# Editing an antibody Fv against a copper chaperone

A loop cysteine, part of a motif typical of metal-binding proteins, is the most distinctive residue of this site. The target is a copper chaperone from a Chloroflexota bacterium, possibly just one domain of it.

Target sequence: MTMTKQTTLKVPAIHCSSCADTIRRTLEPMEGVESVEVDPESRTVDLKFEESEVTERQVRGKLEEIGFFPDE

Starting Fv: VH: EVKLQESGPSLVKPSQTLSLTCSVTGDPNPDLQSSWIRQFPGNRLEYMGFVAHFGFTGYNPSLKSRISITRDTSKNQYYLDLNSVTTEDTAVYYCANGILEYWGQGTTVTVSS VL: DIELTQSPATLSVTPGNSVSISCRASQSVGKSDDSLRYFWYQQKSHESPRLLIKYGDELESGIPSRFSGSGSGTDFTLSINSVETEDLAVYFCQQSRKELRTFGGGTKLEIK

A model of the two together, with the target as the first chain:
């Protein structure tokens, strides 16, 4: 049985729609990532992903690669 | 293959500004952050700071009054300026991208009169 | 600022034997497994550092499986199973829990 997990990451450095586009461009191609919703006003990233293919740790790592550091 | 290469002077006099360039070639991902790290004699590594895609920066507090890291996305170049150097700034300087998974080969900078 | 203390400073080992290198953080480098932010690097003489282990236990592509990482939010271990002569290097731990990264002081592995 496959399990879809949904989580919300707070990312203080998000300031504009270009930040949101960069985050989507980085995360959406990851195998197992089903959806990425970025809200520049609340500075959050809402994720749906398949736990058997990708971990939250890996998603957080991808954000760090591009200079976005989620709150813990 | 993405390659990073540091360049700049190998000798700088005390009180001057050390300026280094990191050039990135080989189809780089422009969204990656770029970092500067230095290695002192005796192997100790010190993270200096980064610049991210949109130009925001984070600096090591011990360097905050002296350091500036900038980028020119059109040239795939990143720059380090370190003001008011002393002999204690003598080190090998590295640039690195992302979470530091790929590093340049390093450039040795000696601060001496 | 999170300080990392590595031990030992120097290790001498006969090829084929296994070793462990310890890194202790002054504060936790992650709130949970999902946020662990520690890394291990190998630096051979006259070379730049090379990433071995990311996020505590994930082997970087191209790194031999004899290398492994483990640990908690404050205590991390790099293990090298069946050390080979090519493993002669200095090994560094690194944390990136917050935007500011810090490195351990290094462990020199000597081959005997």
């Amino acid at each position: 049985m496959t399990m879809t997990k949904q989580t919300t990451l707070k990312v203080p450095a998000i300031h504009c729609s270009s930040c949101a586009d960069t985050i989507r461009r980085t995360l959406e191609p990851m195998e197992g990532v089903e959806s990425v919703e970025v809200d520049p006003e609340s500075r959050t990233v809402d994720l749906k992903f398949e736990e058997s293919e990708v971990t939250e740790r890996q998603v957080r790592g991808k954000l760090e690669e591009i200079g976005f550091f989620p709150d813990e | 293959e993405v390659k990073l290469q540091e360049s700049g002077p190998s000798l700088v006099k005390p009180s001057q500004t050390l300026s280094l360039t990191c050039s990135v070639t080989g189809d780089p991902n422009p969204d990656l952050q770029s970092s500067w790290i230095r290695q002192f004699p005796g192997n100790r590594l010190e993270y200096m700071g980064f610049v991210a895609h949109f130009g925001f920066t984070g600096y090591n507090p011990s360097l905050k009054s002296r350091i500036s890291i900038t980028r020119d996305t059109s040239k795939n170049q990143y720059y380090l300026d370190l003001n008011s150097v002393t002999t204690e700034d003598t080190a090998v300087y590295y640039c690195a991208n992302g979470i530091l998974e790929y590093w340049g080969q390093g450039t040795t900078v000696t601060v001496s009169s | 600022d999170i300080e990392l203390t590595q031990s030992p400073a120097t290790l001498s080992v006969t090829p084929g034997n296994s070793v462990s290198i310890s890194c202790r953080a002054s504060q936790s480098v992650g709130k949970s497994d999902d946020s662990l932010r520690y890394f291990w690097y190998q630096q051979k003489s006259h070379e730049s550092p090379r990433l071995l282990i990311k996020y505590g236990d994930e082997l970087e592509s191209g790194i031999p499986s004899r290398f492994s990482g483990s640990g908690s939010g404050t205590d991390f271990t790099l293990s090298i199973n069946s050390v080979e002569t090519e493993d002669l290097a200095v090994y560094f731990c690194q944390q990136s829990r917050k935007e500011l990264r810090t490195f351990g002081g290094g462990t020199k592995l000597e081959i005997k």

Every structure and outcome here comes from computation, and none from an experiment. Binder residues are marked VH or VL, and unmarked residues belong to the target. Numbering runs sequentially along each chain, without an antibody scheme.

The site combines helical residues, including T22, R25, R57, R60, E64 and E65, with loops around C16 and from G67 to E72. Each trial edits the incumbent, the best design so far, and is compared with it.

## Trial 1: VH F54W and VL R37Y

What happens with larger aromatic groups at these positions? VH F54, in CDR-H2, rests against S18, C19 and T22. VL R37, in CDR-L1, forms a salt bridge with E64 but lies near the like-charged R60.

Result: The pair ranks lower. The tryptophan shifts to H15, G67 and F68, while the tyrosine hydrogen-bonds to E64. Losing either the helix packing or the charge pair could be responsible.

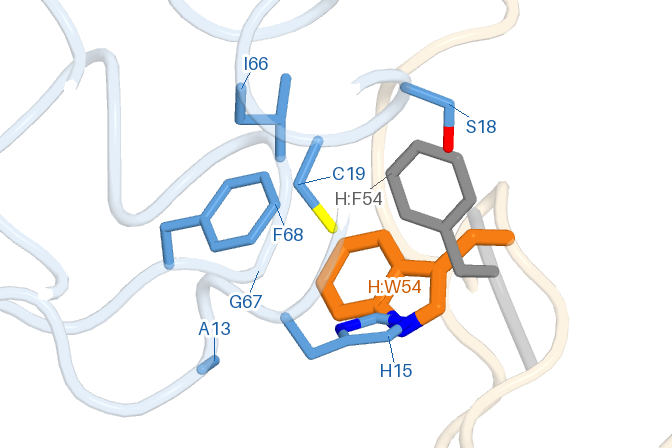
VH F54W near target H15, S18, C19 and F68, with the old side chain gray, the new one orange and target residues blue. In every panel, a dashed line is a polar contact in that particular model; the discussion ignores those that don't recur across predictions.

## Trial 2: VH A52R

Does a long, charged side chain suit this CDR-H2 position? VH A52 only grazes I66 and G67.

Result: The edit is computed to be favorable and joins the incumbent. The arginine lies along G67 and F68 and hydrogen-bonds to the A13 backbone. Its reach and polar tip probably outweigh the contacts lost elsewhere, including that of VH F50 with F69.

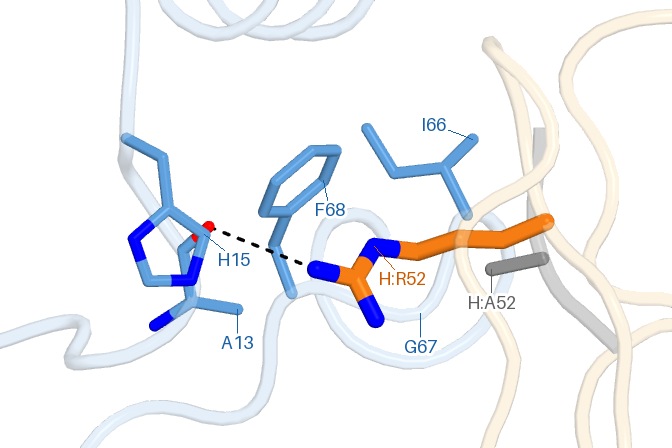
VH A52R with target A13, G67 and F68.

## Trial 3: VL S96V

How does valine fare in CDR-L3, where VL S96 just brushes F69?

Result: Predicted binding is reduced. Valine does pack against F69, but several CDR-L1 contacts disappear. The serine hydrogen-bonds to E64 in the starting model, so its small size and hydroxyl may both be useful.

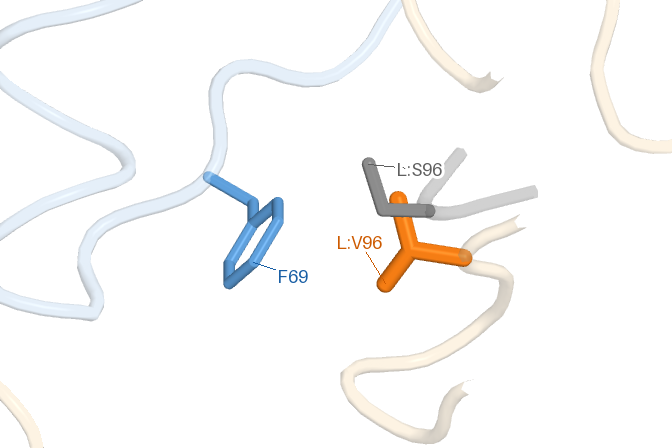
VL S96V beside target F69.

## Trial 4: VL G30P

What does proline do in CDR-L1, where VL G30 makes only glancing contact with E72?

Result: The variant comes out behind in the prediction. Proline hardly reaches E72 either, while VL D33 loses its backbone hydrogen bond to R57 and VL S35 leaves E72. The loop may need glycine's flexibility.

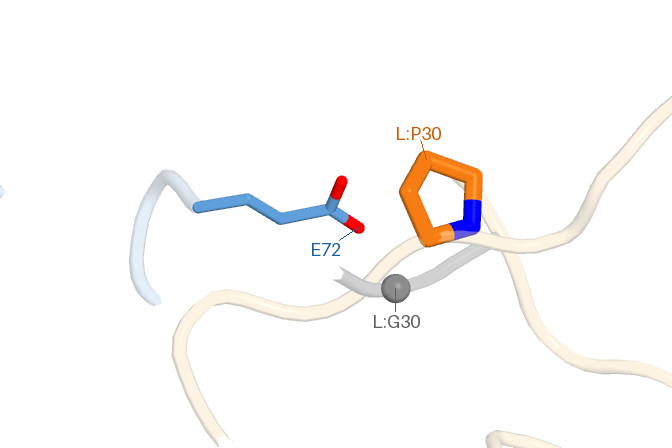
VL G30P beside target E72.

## Trial 5: VH D31Y and VL S35N

How do tyrosine and asparagine compare with the present residues? VH D31, in CDR-H1, touches T22 and forms a salt bridge with R25. VL S35, in CDR-L1, sits against E72.

Result: Together they are computed to be unfavorable. Tyrosine contacts T22 and I66, and asparagine keeps E72 while hydrogen-bonding to R60. The missing R25 salt bridge is a plausible cost, though the edits are not separated.

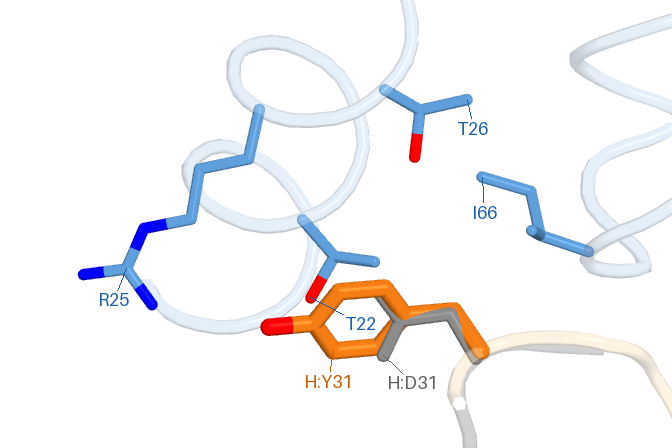
VH D31Y with target T22, R25 and I66.

## Trial 6: VH R52A and VL S96T

What follows from restoring the alanine while adding a methyl group in CDR-L3? VH R52 contacts G67, F68 and the A13 backbone, and VL S96 skims F69.

Result: This design ranks lower. Alanine scarcely reaches I66 and G67, and threonine has no lasting hold on the target. Trial 2 suggests that removing arginine contributes, leaving threonine's share unknown.

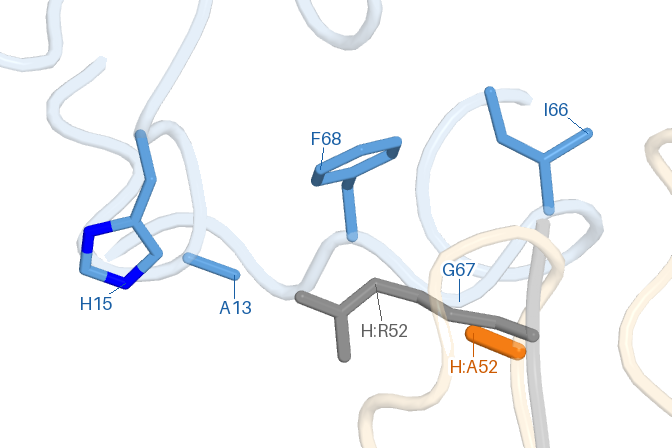
VH R52A with target A13, G67 and F68.

## Trial 7: VH R52F

Can an aromatic ring stand in for VH R52, which lines G67 and F68 and bonds to the A13 backbone?

Result: Predicted binding is greatly reduced, and the binder cannot be placed reliably. Bulk alone seems insufficient, perhaps because a rigid ring can neither bend along the loop nor donate a hydrogen bond.

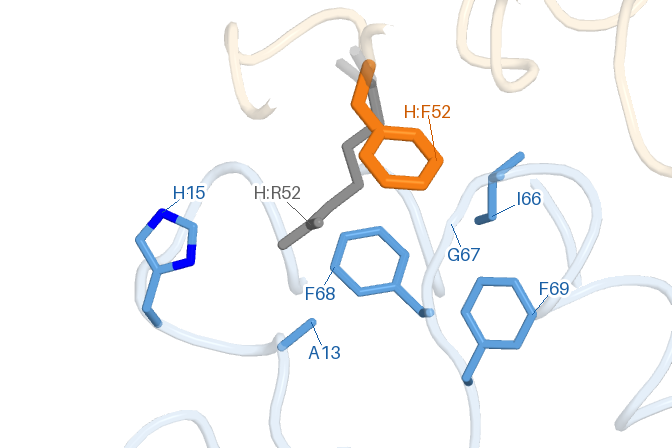
VH R52F with target A13, G67, F68 and F69.

## Trial 8: VH F56L and VL R37Q

What is the effect of trading a ring for leucine and a charge for an amide? VH F56, in CDR-H2, leans on H15, and VL R37 pairs with E64.

Result: The combination ranks far lower. Leucine loses consistent contact, and glutamine only brushes E64. VL K31 picks up a salt bridge to E64, apparently without compensating. Either edit could carry much of the loss.

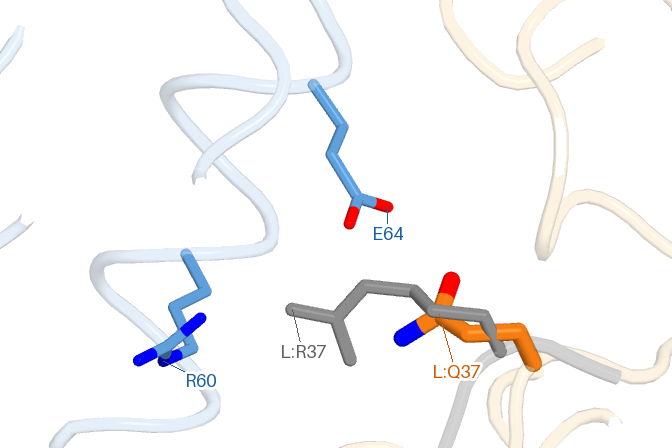
VL R37Q with target R60 and E64.

## Trial 9: VH L32P and VL V29Y

How do these changes to the first CDR of each chain fare? VH L32 lies against E65, and VL V29 has marginal contact with E72.

Result: They come out far behind in the prediction, with no trustworthy arrangement of the complex. Proline might distort CDR-H1 next to its backbone bond with E65, or tyrosine might crowd CDR-L1, but no contacts are available to decide.

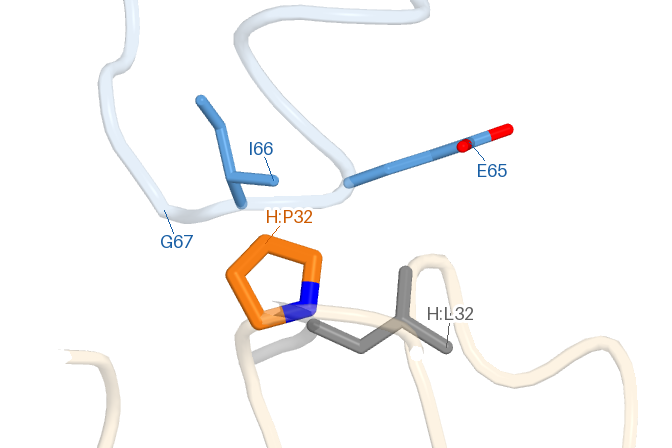
VH L32P, laid onto the earlier design's pose, with target E65, I66 and G67.

## Trial 10: VL R37L

Is leucine a better fit than VL R37, which is attracted to E64 but close to the positive R60?

Result: The edit is computed to be unfavorable. Leucine makes no persistent target contact. Since the tyrosine and glutamine variants also fall behind, the salt bridge is probably worth more than the repulsion costs.

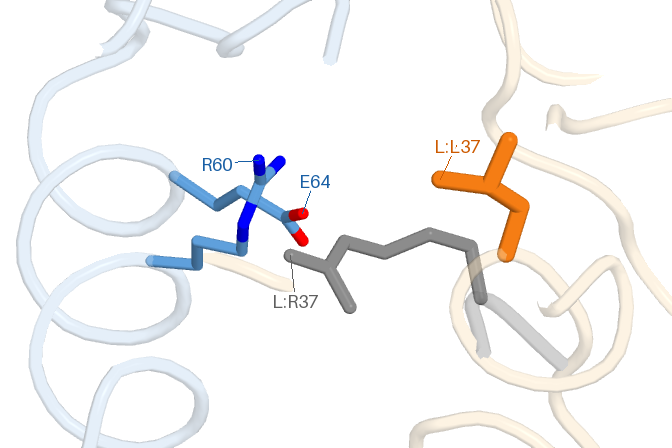
VL R37L with target R60 and E64.

## Trial 11: VL E99R

What does charge reversal do in CDR-L3, where VL E99 lightly touches A13, G67 and F69?

Result: Predicted binding is reduced. Arginine finds no regular partner, and nothing else shifts appreciably. The contacts do not explain this outcome.

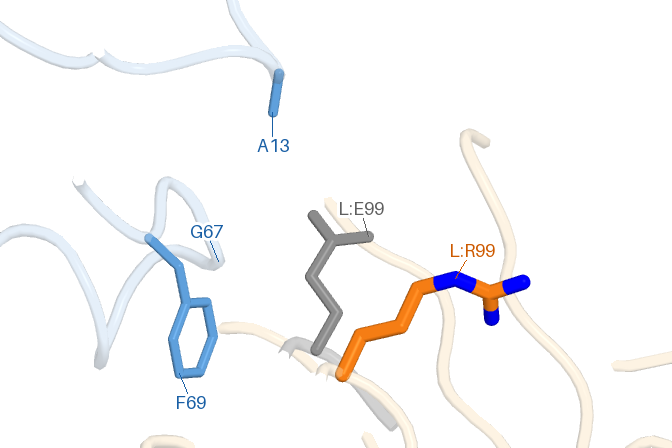
VL E99R with target A13, G67 and F69.

## Trial 12: VH D31K

Can lysine replace VH D31, which meets T22 and pairs with R25?

Result: The variant ranks far lower. Lysine loses both contacts and merely grazes I66. A positive charge probably suits the neighborhood of R25 poorly, consistent with the milder setback when neutral tyrosine is here in trial 5.

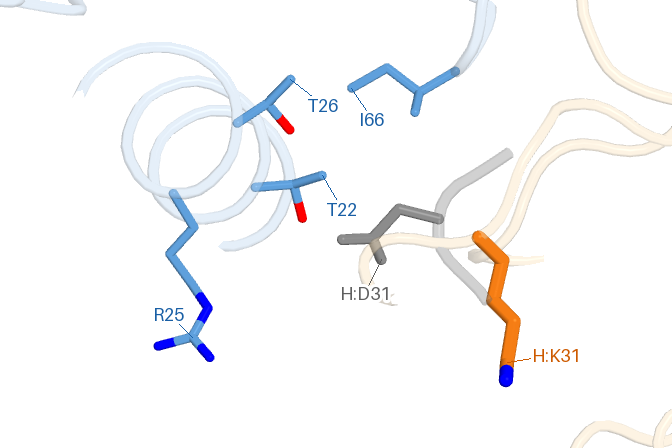
VH D31K with target T22, R25 and I66.

## Trial 13: VL D57K

What about the same swap in CDR-L2, where VL D57 forms a salt bridge with target R57?

Result: Predicted binding is essentially unchanged, and the incumbent stays. Lysine does not engage the target, and VL R97 also loses its bridge to E72. These charge pairs seem to add little, perhaps because water competes for them.

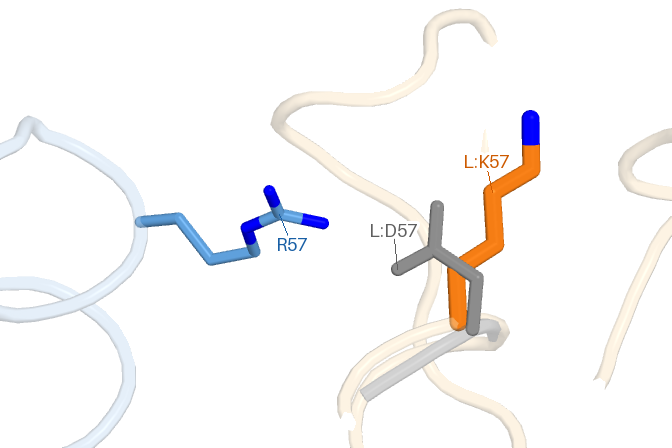
VL D57K beside target R57.

## Trial 14: VH I99V

Does one methyl group matter in CDR-H3, where VH I99 rests against E64 and E65?

Result: The designs rank about level, so isoleucine is retained. Valine covers the same glutamates, suggesting that either branched side chain is large enough.

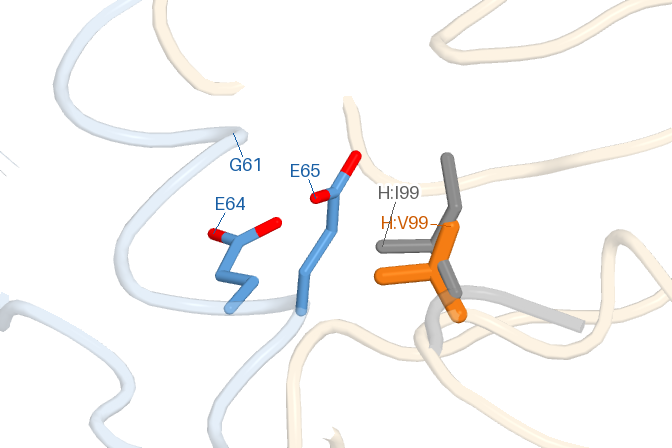
VH I99V with target G61, E64 and E65.

## Trial 15: VH Q33A and VL K31Y

What comes of shrinking one side chain and making another aromatic? VH Q33, in CDR-H1, touches G67 and shares a backbone-to-backbone hydrogen bond with E65. VL K31, in CDR-L1, hardly reaches E72.

Result: The pair comes out ahead in the prediction, and both edits enter the incumbent. Alanine keeps the backbone bond and contacts I66. Tyrosine lies against R60, P70, D71 and E72, hydrogen-bonding to the P70 backbone. VH F50 also gains G67 and F69, and VH R52 bonds to the G67 backbone. A broader VL contact and a closer VH fit could both help, so neither edit gets sole credit.

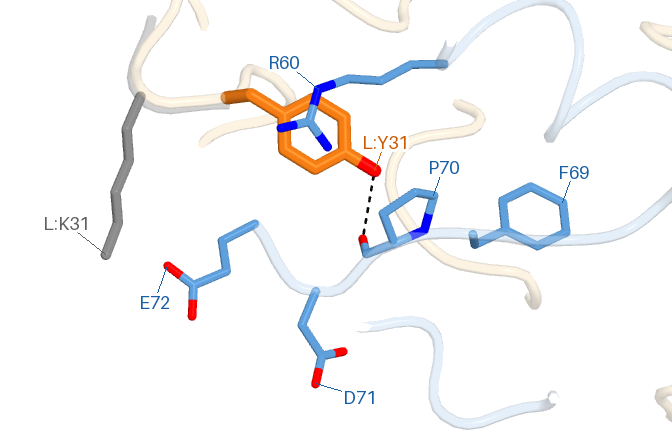
VL K31Y with target R60, P70, D71 and E72.

## Trial 16: VL S35D

How does a negative charge fare at VL S35, which now sits against R57?

Result: Predicted binding is improved, and the edit is carried forward. Aspartate keeps the R57 contact and takes over a salt bridge to R60 from VL D33, which is no longer close to the like-charged E56. VL D34 and VL R37 gain hydrogen bonds involving backbone atoms. The loop's negative charge is probably better placed.

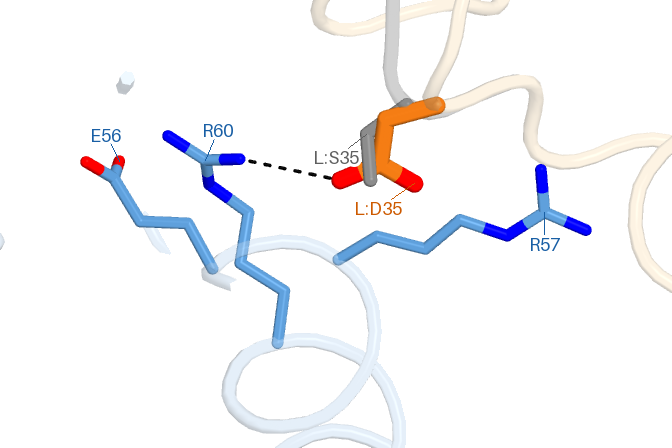
VL S35D with target E56, R57 and R60.

## Trial 17: VH D31Y and VH R52F

How do these aromatic edits behave together in the new incumbent? VH D31 contacts T22 and pairs with R25, while VH R52 covers G67 and F68 and bonds to the G67 backbone.

Result: They are computed to be strongly unfavorable, and no dependable binding position emerges. VH R52F does this alone in trial 7, so it may be sufficient here.

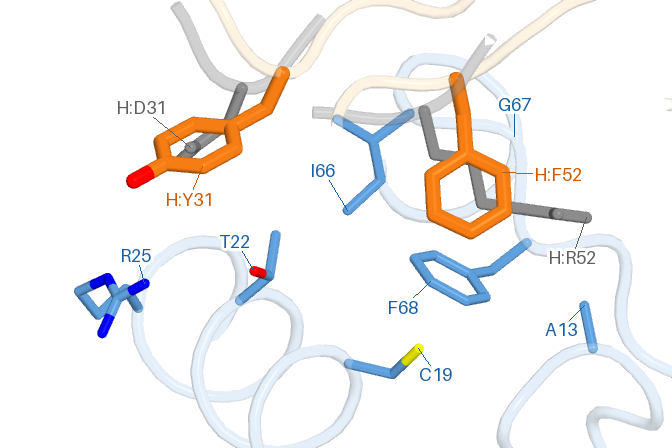
VH D31Y and VH R52F with target T22, R25, G67 and F68.

## Trial 18: VH G98M and VL E99L

What do hydrophobic side chains bring to the third CDRs? VH G98 sits at the fringe of E64 and E65, and VL E99 now lies against F69.

Result: The design falls far behind in the prediction. Methionine reaches E64, E65 and F69, and leucine keeps F69. However, VH F50 loses G67, VH F54 loses T22 and VH F56 loses C16. Added bulk may push CDR-H2 away, though removing the glutamate could also matter.

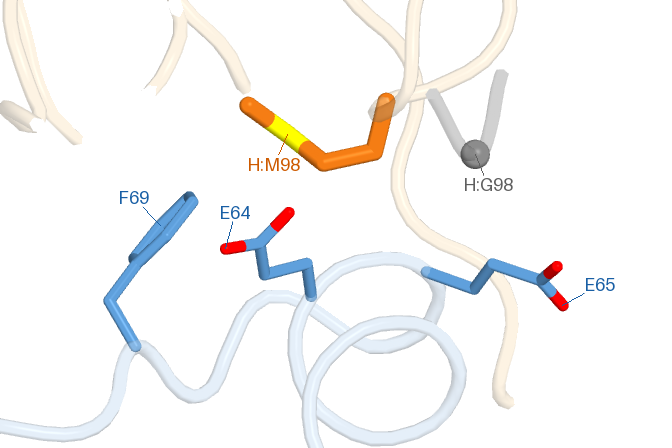
VH G98M with target E64, E65 and F69.

## The final design

The best design is the one from trial 16, carrying VH Q33A, VH A52R, VL K31Y and VL S35D. It ranks far higher than the start, and its interface is predicted with confidence.

Final Fv: VH: EVKLQESGPSLVKPSQTLSLTCSVTGDPNPDLASSWIRQFPGNRLEYMGFVRHFGFTGYNPSLKSRISITRDTSKNQYYLDLNSVTTEDTAVYYCANGILEYWGQGTTVTVSS VL: DIELTQSPATLSVTPGNSVSISCRASQSVGYSDDDLRYFWYQQKSHESPRLLIKYGDELESGIPSRFSGSGSGTDFTLSINSVETEDLAVYFCQQSRKELRTFGGGTKLEIK

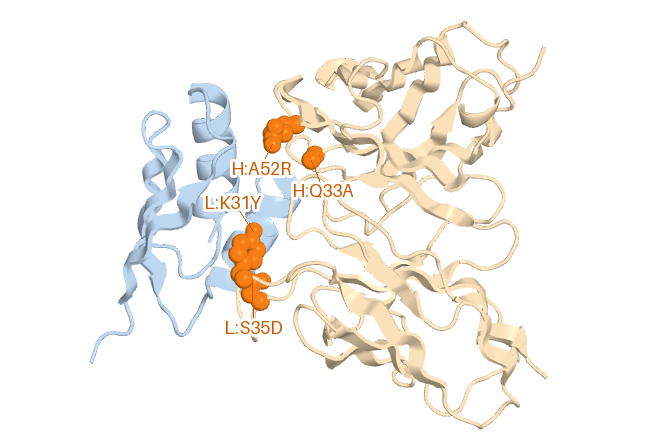
The whole final complex, with the target pale blue, the binder pale orange and side chains that differ from the start as orange spheres.

## What this target wants

The predictions favor charges matched to particular helical residues: aspartate at VH 31 for R25, aspartate at VL 35 for R60, and arginine at VL 37 for E64. The acid at VL 57 appears less important.

Along the target's loops, they favor side chains that both pack and hydrogen-bond to backbone. Arginine at VH 52 does this at G67 and F68. Tyrosine at VL 31 does it at P70, with support only in combination with alanine at VH 33. The phenylalanines at VH 50, 54 and 56 cover F69, the S18 to T22 stretch and C16, respectively, though their individual worth is untested. VH 99 accepts isoleucine or valine.

The predictions disfavor a ring at VH 52, positive charge at VH 31 or VL 99, and a neutral residue at VL 37. They prefer glycine to proline at VL 30 and serine to valine at VL 96. Proline at VH 32 and bulk at VH 98 or VL 29 call for caution, though each appears only in a paired trial.